# A nanobody against a Deinococcus DUF4333 protein

An asparagine on one helix of the target, a DUF4333 domain-containing protein from Deinococcus, offers hydrogen bonds beside a mostly hydrophobic patch. All structures and binding effects here are inferred by computation rather than observed.

Target sequence: MTRPHLLLLLPCLLLTACKRGEVSDTDRQQTIQTQAIRYVQIAQVAAVNAFAEQGQKALPPTPCDDPMFGLKPGRVFTVQSCTLRTDDRGQATVAATFKEGFAVLGDAQGVRVVPEGDLPPLN

Starting nanobody: QVQLVETGGGLVQAGGSLRLSCAASGRPLSHLAMAWFRQAPGTEREFVALINLFDDAYYADSVKGRFVISRDNDKNMAYLQMNSLKSEDTAIYYCGAILKPNPPVEGLEERVDYWGQGTQVTVSS

Folding the sequences together gives this model.
Amino acid sequence: MTRPHLLLLLPCLLLTACKRGEVSDTDRQQTIQTQAIRYVQIAQVAAVNAFAEQGQKALPPTPCDDPMFGLKPGRVFTVQSCTLRTDDRGQATVAATFKEGFAVLGDAQGVRVVPEGDLPPLN
Amino acid sequence: QVQLVETGGGLVQAGGSLRLSCAASGRPLSHLAMAWFRQAPGTEREFVALINLFDDAYYADSVKGRFVISRDNDKNMAYLQMNSLKSEDTAIYYCGAILKPNPPVEGLEERVDYWGQGTQVTVSS
């Protein structure tokens, strides 16, 4: 004498609370840009530290991937170009573009996403 | 010119926990990679943990799973949480600061730019 088990799951109902976190394209782009901003913030720090190590000598425009800076590429973005410099007082400027379709500027006013056409020439 | 001061050392029973603190001054901690080293009497100073500017953490095999390095840039403090302490963990613990954002762990001691004075940790059985 066998009884069918009606405990056959309602497969989606038991998982509804854990599966609601779909990320929109806008949220993904914002996450990528946040990580790119952090990368440029660290590049700005590396420039300030190099300025101090070299006897407070202004850094000429230098690629961010120069080994002297010890920067680590991000996982969620791809650097297209990145150049940094300092002035004679050690104020660092970093200008970067990313394959994901945006640019980031770090200067005395902070680090922010900008249109690529708004990046200053560093030479 | 960075000054580093370690606190939180002391006597603890085996299996216990301690949290070491490293207070930095002279530069924002957000500009520094931070490391912990230790030296027991009659031994060479050895690497314990590193946290770089990207917040990646690295550990000596002898402390993995028991020790946690962290930082609080707002308080200018780095920390070493030490759990499940063993008598072999008895040492003077030093914090170090490194100007490179992502220094390699290999040869790290020679790359440390600033050292603290150390704090004693003694684990009794």

Numbering runs sequentially along each chain, not by an antibody scheme. The asparagine is Asn49, the patch includes Ile42, Val45 and Ala46, and a neighboring target loop carries Gly70, Leu71 and Lys72. Every substitution is made in the nanobody, starting from the incumbent, the best design so far.

## CDR1 and CDR2 at the hydrophobic patch

Is H31I+F54D predicted to improve binding? His31 rests on target Val45 and hydrogen-bonds through its backbone to Asn49, while Phe54 lies against Ile42, Leu71 and Lys72.

No, predicted binding is far worse, and no reliable complex emerges. Burying a charge among hydrophobic groups is probably costly, but either substitution could be responsible.

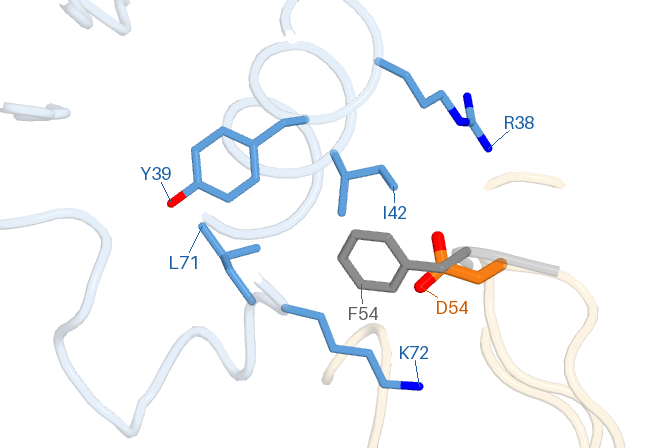
F54D beside target Arg38, Tyr39, Ile42, Leu71 and Lys72, with the old side chain gray, the new one orange and target residues blue. Only one of the repeated predictions is pictured each time, with dashes for its possible hydrogen bonds; some don't hold up in repeat predictions, and the text doesn't count them.

Is it true that L53N would impair recognition? Leu53 sits against target Ile42 and Val45.

True, recognition is predicted to suffer, and the nanobody's placement becomes uncertain. Asparagine is close to leucine in size, but its amide likely finds no partner among these hydrocarbon side chains.

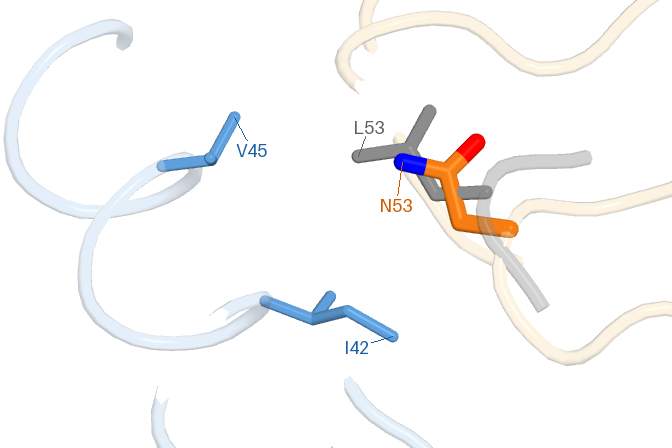
L53N with target Ile42 and Val45.

## CDR3 around Asn49 and Glu53

What binding outcome is expected from L99D+K100R? Leu99 touches target Asn49 and Glu53, with a backbone hydrogen bond to Asn49. Lys100 hydrogen-bonds to the backbone of Met68.

Binding is likely impaired, and the model settles on no clear arrangement. Aspartate may repel Glu53, or arginine may fit poorly where lysine sat.

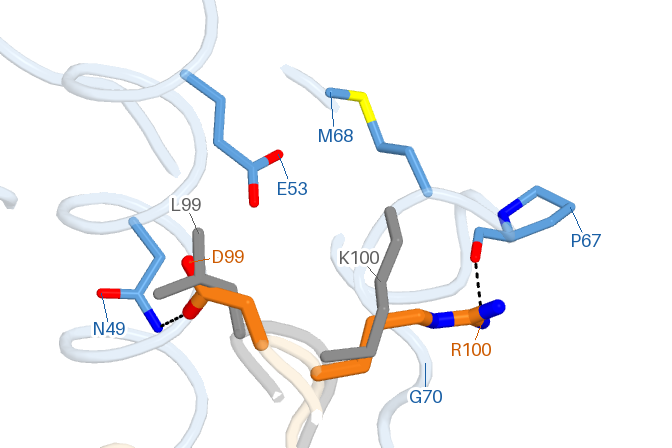
L99D+K100R with target Asn49, Glu53, Pro67, Met68 and Gly70.

Does I98G+L99M leave predicted binding unchanged? Ile98 has no lasting target contact, and Leu99 lies against Asn49 and Glu53.

No, predicted binding goes up, and this design becomes the incumbent. Met99 keeps leucine's contacts, Gly98 adds none, and Lys100 gains a salt bridge with target Glu53. The pair may let the loop settle differently, though neither substitution can be credited alone.

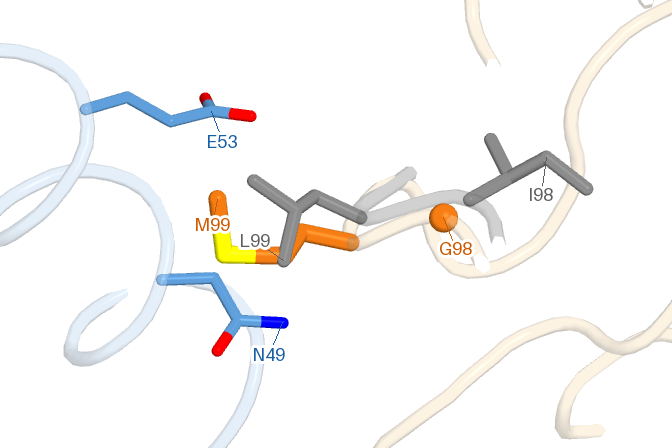
I98G+L99M with target Asn49 and Glu53.

## CDR2 between Arg38 and Lys72

Which way does predicted affinity move with D55W? In the incumbent, Asp55 forms a salt bridge with target Arg38.

Downward, with no dependable binding position. Tryptophan removes the charge pairing and adds bulk, and either could explain the loss.

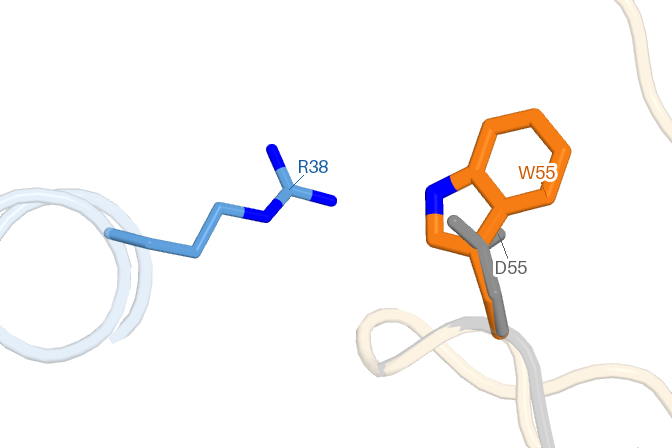
D55W with target Arg38.

Does F54D alone improve modelled binding? The Phe54 ring covers target Ile42, Leu71 and Lys72.

No, modelled binding is worse. Asp54 only grazes Ile42 and Lys72. The nanobody's Asn102 now touches Lys72, but the bridge from Lys100 to Glu53 disappears. Even with a positive lysine nearby, this position appears to need a broad nonpolar surface.

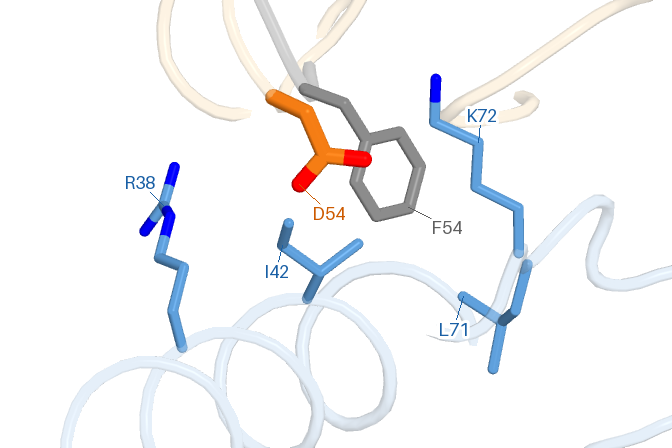
F54D with target Arg38, Ile42, Leu71 and Lys72.

## CDR3 and its neighbors across the helix

Would it be true to say that M99N+P101Y impairs recognition? Met99 contacts target Asn49 and Glu53, and Pro101 rests on Ile42.

Yes, predicted recognition is severely impaired, leaving no trustworthy complex. Asparagine offers less nonpolar surface and tyrosine may crowd the helix, but their effects cannot be separated.

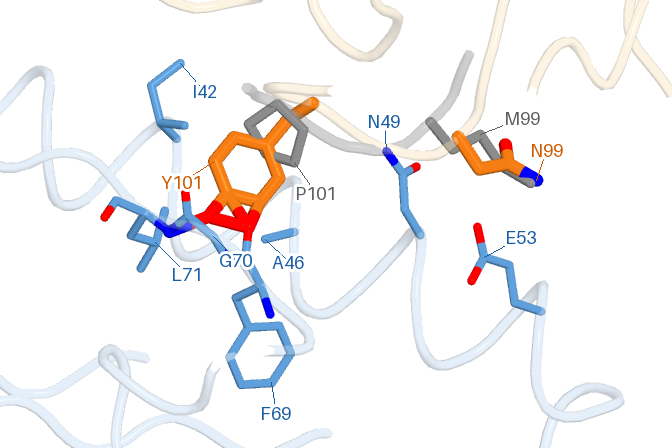
M99N+P101Y with target Ile42, Ala46, Asn49, Glu53, Phe69, Gly70 and Leu71.

How is D56S+K100N expected to compare with the incumbent? Asp56 pairs with target Lys72, while Lys100 pairs with Glu53 and bonds to the Met68 backbone.

Binding is likely much weaker, and the docking is unresolved. Removing the charges behind two salt bridges is a plausible cause.

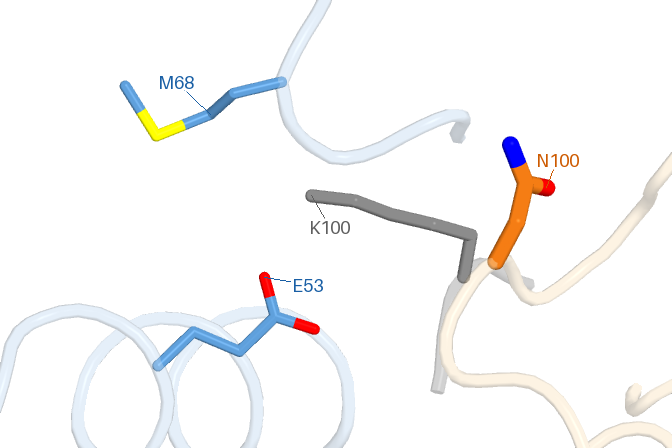
K100N with target Glu53 and Met68.

Does K100L leave computed binding unchanged? This time only Lys100, the link to target Glu53 and Met68, is replaced.

No, computed binding falls sharply, with no convincing placement. Leucine can make neither the salt bridge nor the side-chain hydrogen bond, suggesting that lysine's charged tip matters.

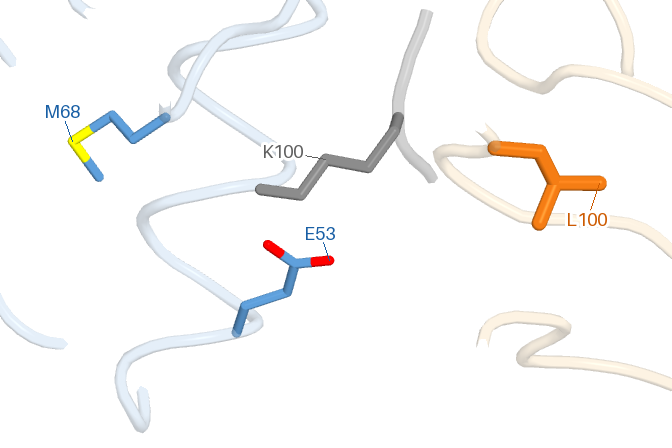
K100L, overlaid on the incumbent's pose, with target Glu53 and Met68.

In which direction does predicted affinity move with D56W+P101W? Asp56 bridges to target Lys72, and Pro101 touches Ile42.

Steeply downward, and the complex is poorly defined. The lost charge pair, crowding by two large rings, or both may be responsible.

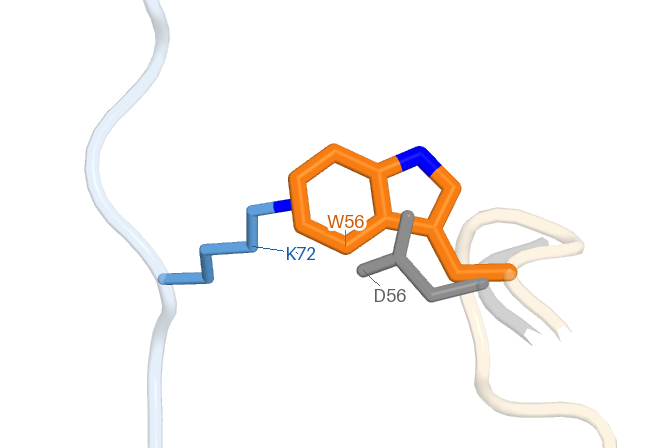
D56W, overlaid on the incumbent's pose, with target Lys72.

Is P101N predicted to improve binding? Pro101 holds its small ring against target Ile42.

No, predicted binding is much worse, without a reliable fit. Proline probably supplies both compact nonpolar contact and a backbone restraint for CDR3, and asparagine supplies neither.

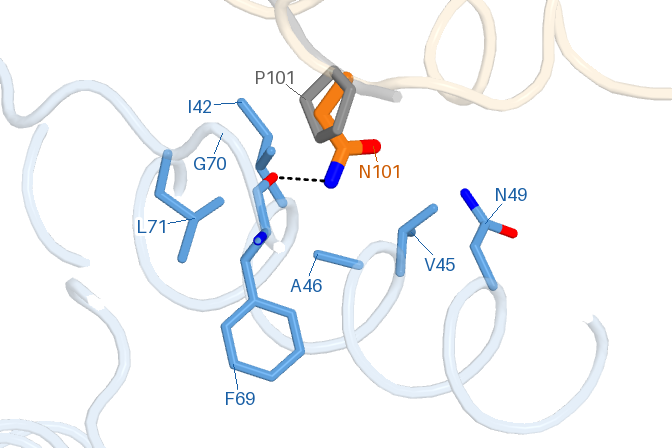
P101N with target Ile42, Val45, Ala46, Asn49, Phe69, Gly70 and Leu71.

Is it true that M99F would impair recognition? Met99 lies along target Asn49 and Glu53, with its backbone bonded to Asn49.

True, the predicted loss is large and the placement uncertain. Since leucine and methionine both fit here, hydrophobicity alone seems insufficient, and a rigid ring may be the wrong shape.

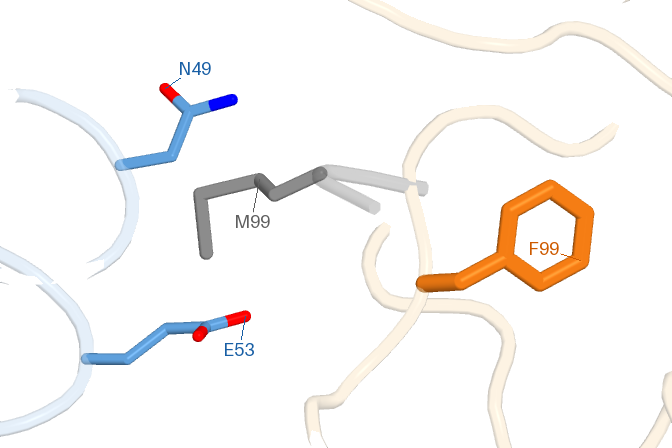
M99F, overlaid on the incumbent's pose, with target Asn49 and Glu53.

## CDR1 and CDR2 along the helix and loop

What is the expected outcome of H31N+D56L? His31 leans on target Val45, and Asp56 pairs with Lys72.

Binding is likely far poorer, with no well-defined complex. Both the ring contact and the salt bridge may matter, but neither position is tested alone.

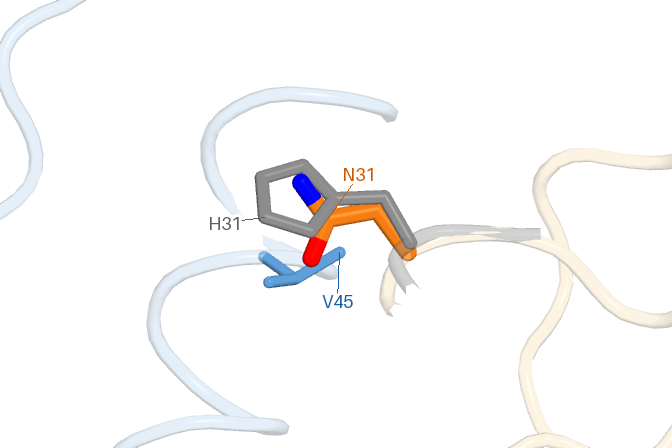
H31N, overlaid on the incumbent's pose, with target Val45.

Does F54W leave predicted binding unchanged? Phe54 sits against target Ile42, Leu71 and Lys72.

No, predicted binding rises, making this the incumbent. Trp54 keeps all three partners. In CDR3, Pro101 regains contact with target Ala46, while Asn102 touches Lys72 and forms a backbone-to-backbone hydrogen bond with Gly70. The larger ring probably fills the space between helix and loop better, helping to seat CDR3.

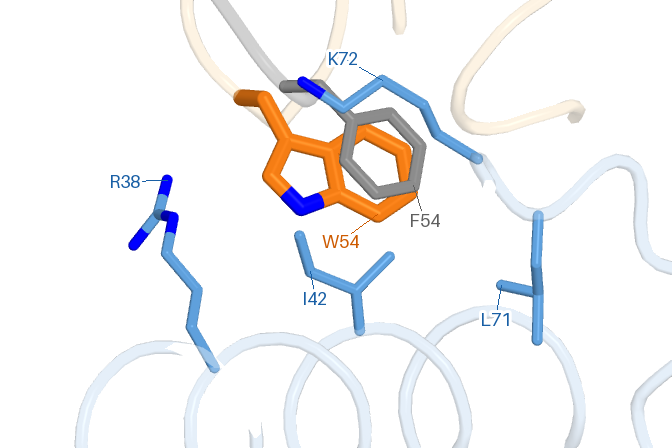
F54W with target Arg38, Ile42, Leu71 and Lys72.

Which way does modelled affinity move with R27Y+E110K? Arg27 hydrogen-bonds to target Asn49, and Glu110 has no persistent target contact.

Upward, and both substitutions join the incumbent. Tyr27 retains a hydrogen bond to Asn49 and also lies against it, while Lys110 stays clear of the target. The added packing is a plausible reason, although an indirect effect of the charge reversal remains possible.

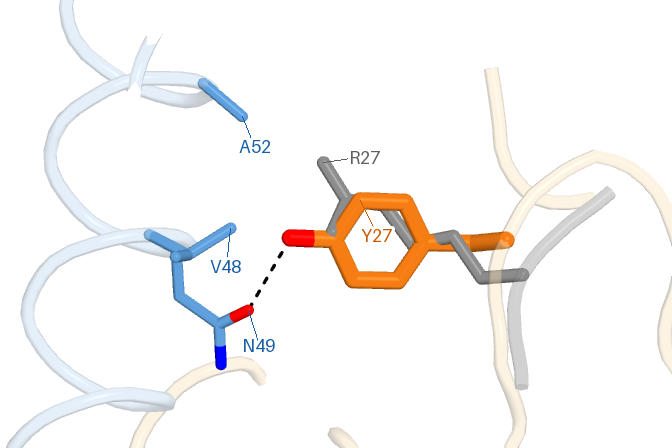
R27Y with target Val48, Asn49 and Ala52.

## CDR3 positions

Does R111K improve predicted binding? Arg111 makes no sustained contact with the target.

No, the prediction is roughly neutral, so Arg111 stays. Lysine makes no steady contact either and preserves the charge, which likely explains the small effect.

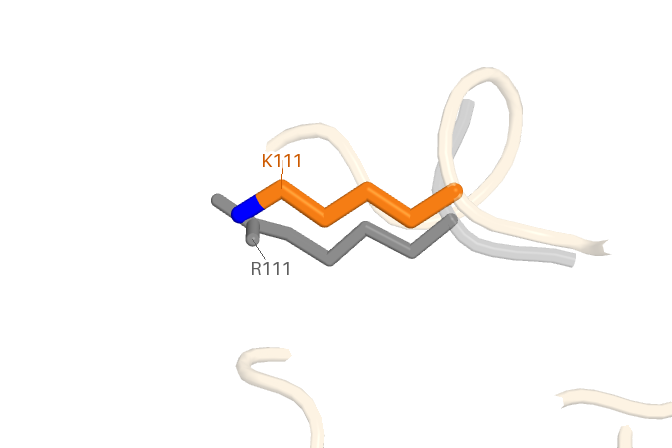
R111K, with no target residue near enough to draw.

Is it true that K100M+P101T would impair recognition? Lys100 pairs with target Glu53 and both touches and hydrogen-bonds to Met68. Pro101 rests on Ile42 and Ala46.

True, predicted recognition is greatly impaired, with no credible docking. Methionine mimics lysine's chain without its charge, and threonine lacks proline's ring. Either may suffice, since single substitutions at both positions also fare badly.

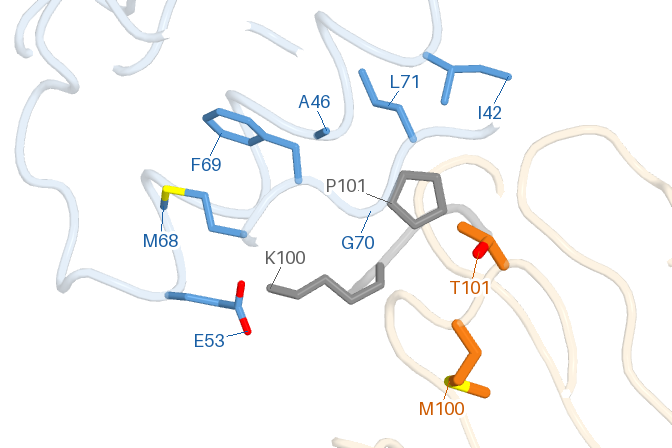
K100M+P101T, overlaid on the incumbent's pose, with target Ile42, Ala46, Glu53, Met68, Phe69, Gly70 and Leu71.

## What the target favors

The best design carries R27Y+F54W+I98G+L99M+E110K. It has a confidently modelled interface and is predicted to bind far better than the starting nanobody.

Its sequence: QVQLVETGGGLVQAGGSLRLSCAASGYPLSHLAMAWFRQAPGTEREFVALINLWDDAYYADSVKGRFVISRDNDKNMAYLQMNSLKSEDTAIYYCGAGMKPNPPVEGLEKRVDYWGQGTQVTVSS

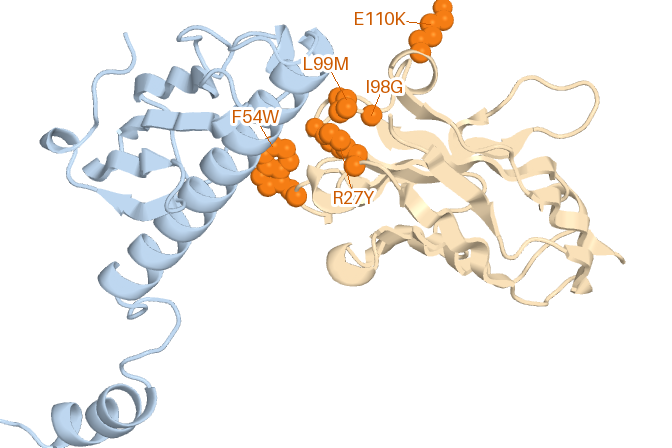
The whole complex, with the target pale blue, the nanobody pale orange and side chains that differ from the start as orange spheres.

The predictions favor nonpolar cover for the target's Ile42 patch: leucine at nanobody position 53, a large aromatic at 54, with tryptophan ahead of phenylalanine, and proline at 101. Around target Asn49, they favor backbone hydrogen bonds from His31 and from a flexible, nonpolar residue at 99. Met99 and Tyr27 both suit this area, though each arrives with a second substitution.

Charges should complement the target, above all Lys100 reaching Glu53 and the Met68 backbone. Aspartate is favored over tryptophan at 55, near Arg38, and paired substitutions suggest keeping Asp56 opposite Lys72. The nanobody's Asp113 remains near the like-charged Glu53, and whether removing that charge would help is untested.

The predictions argue against small polar or charged side chains on the hydrophobic patch, phenylalanine at 99, an uncharged residue at 100, and replacing Pro101.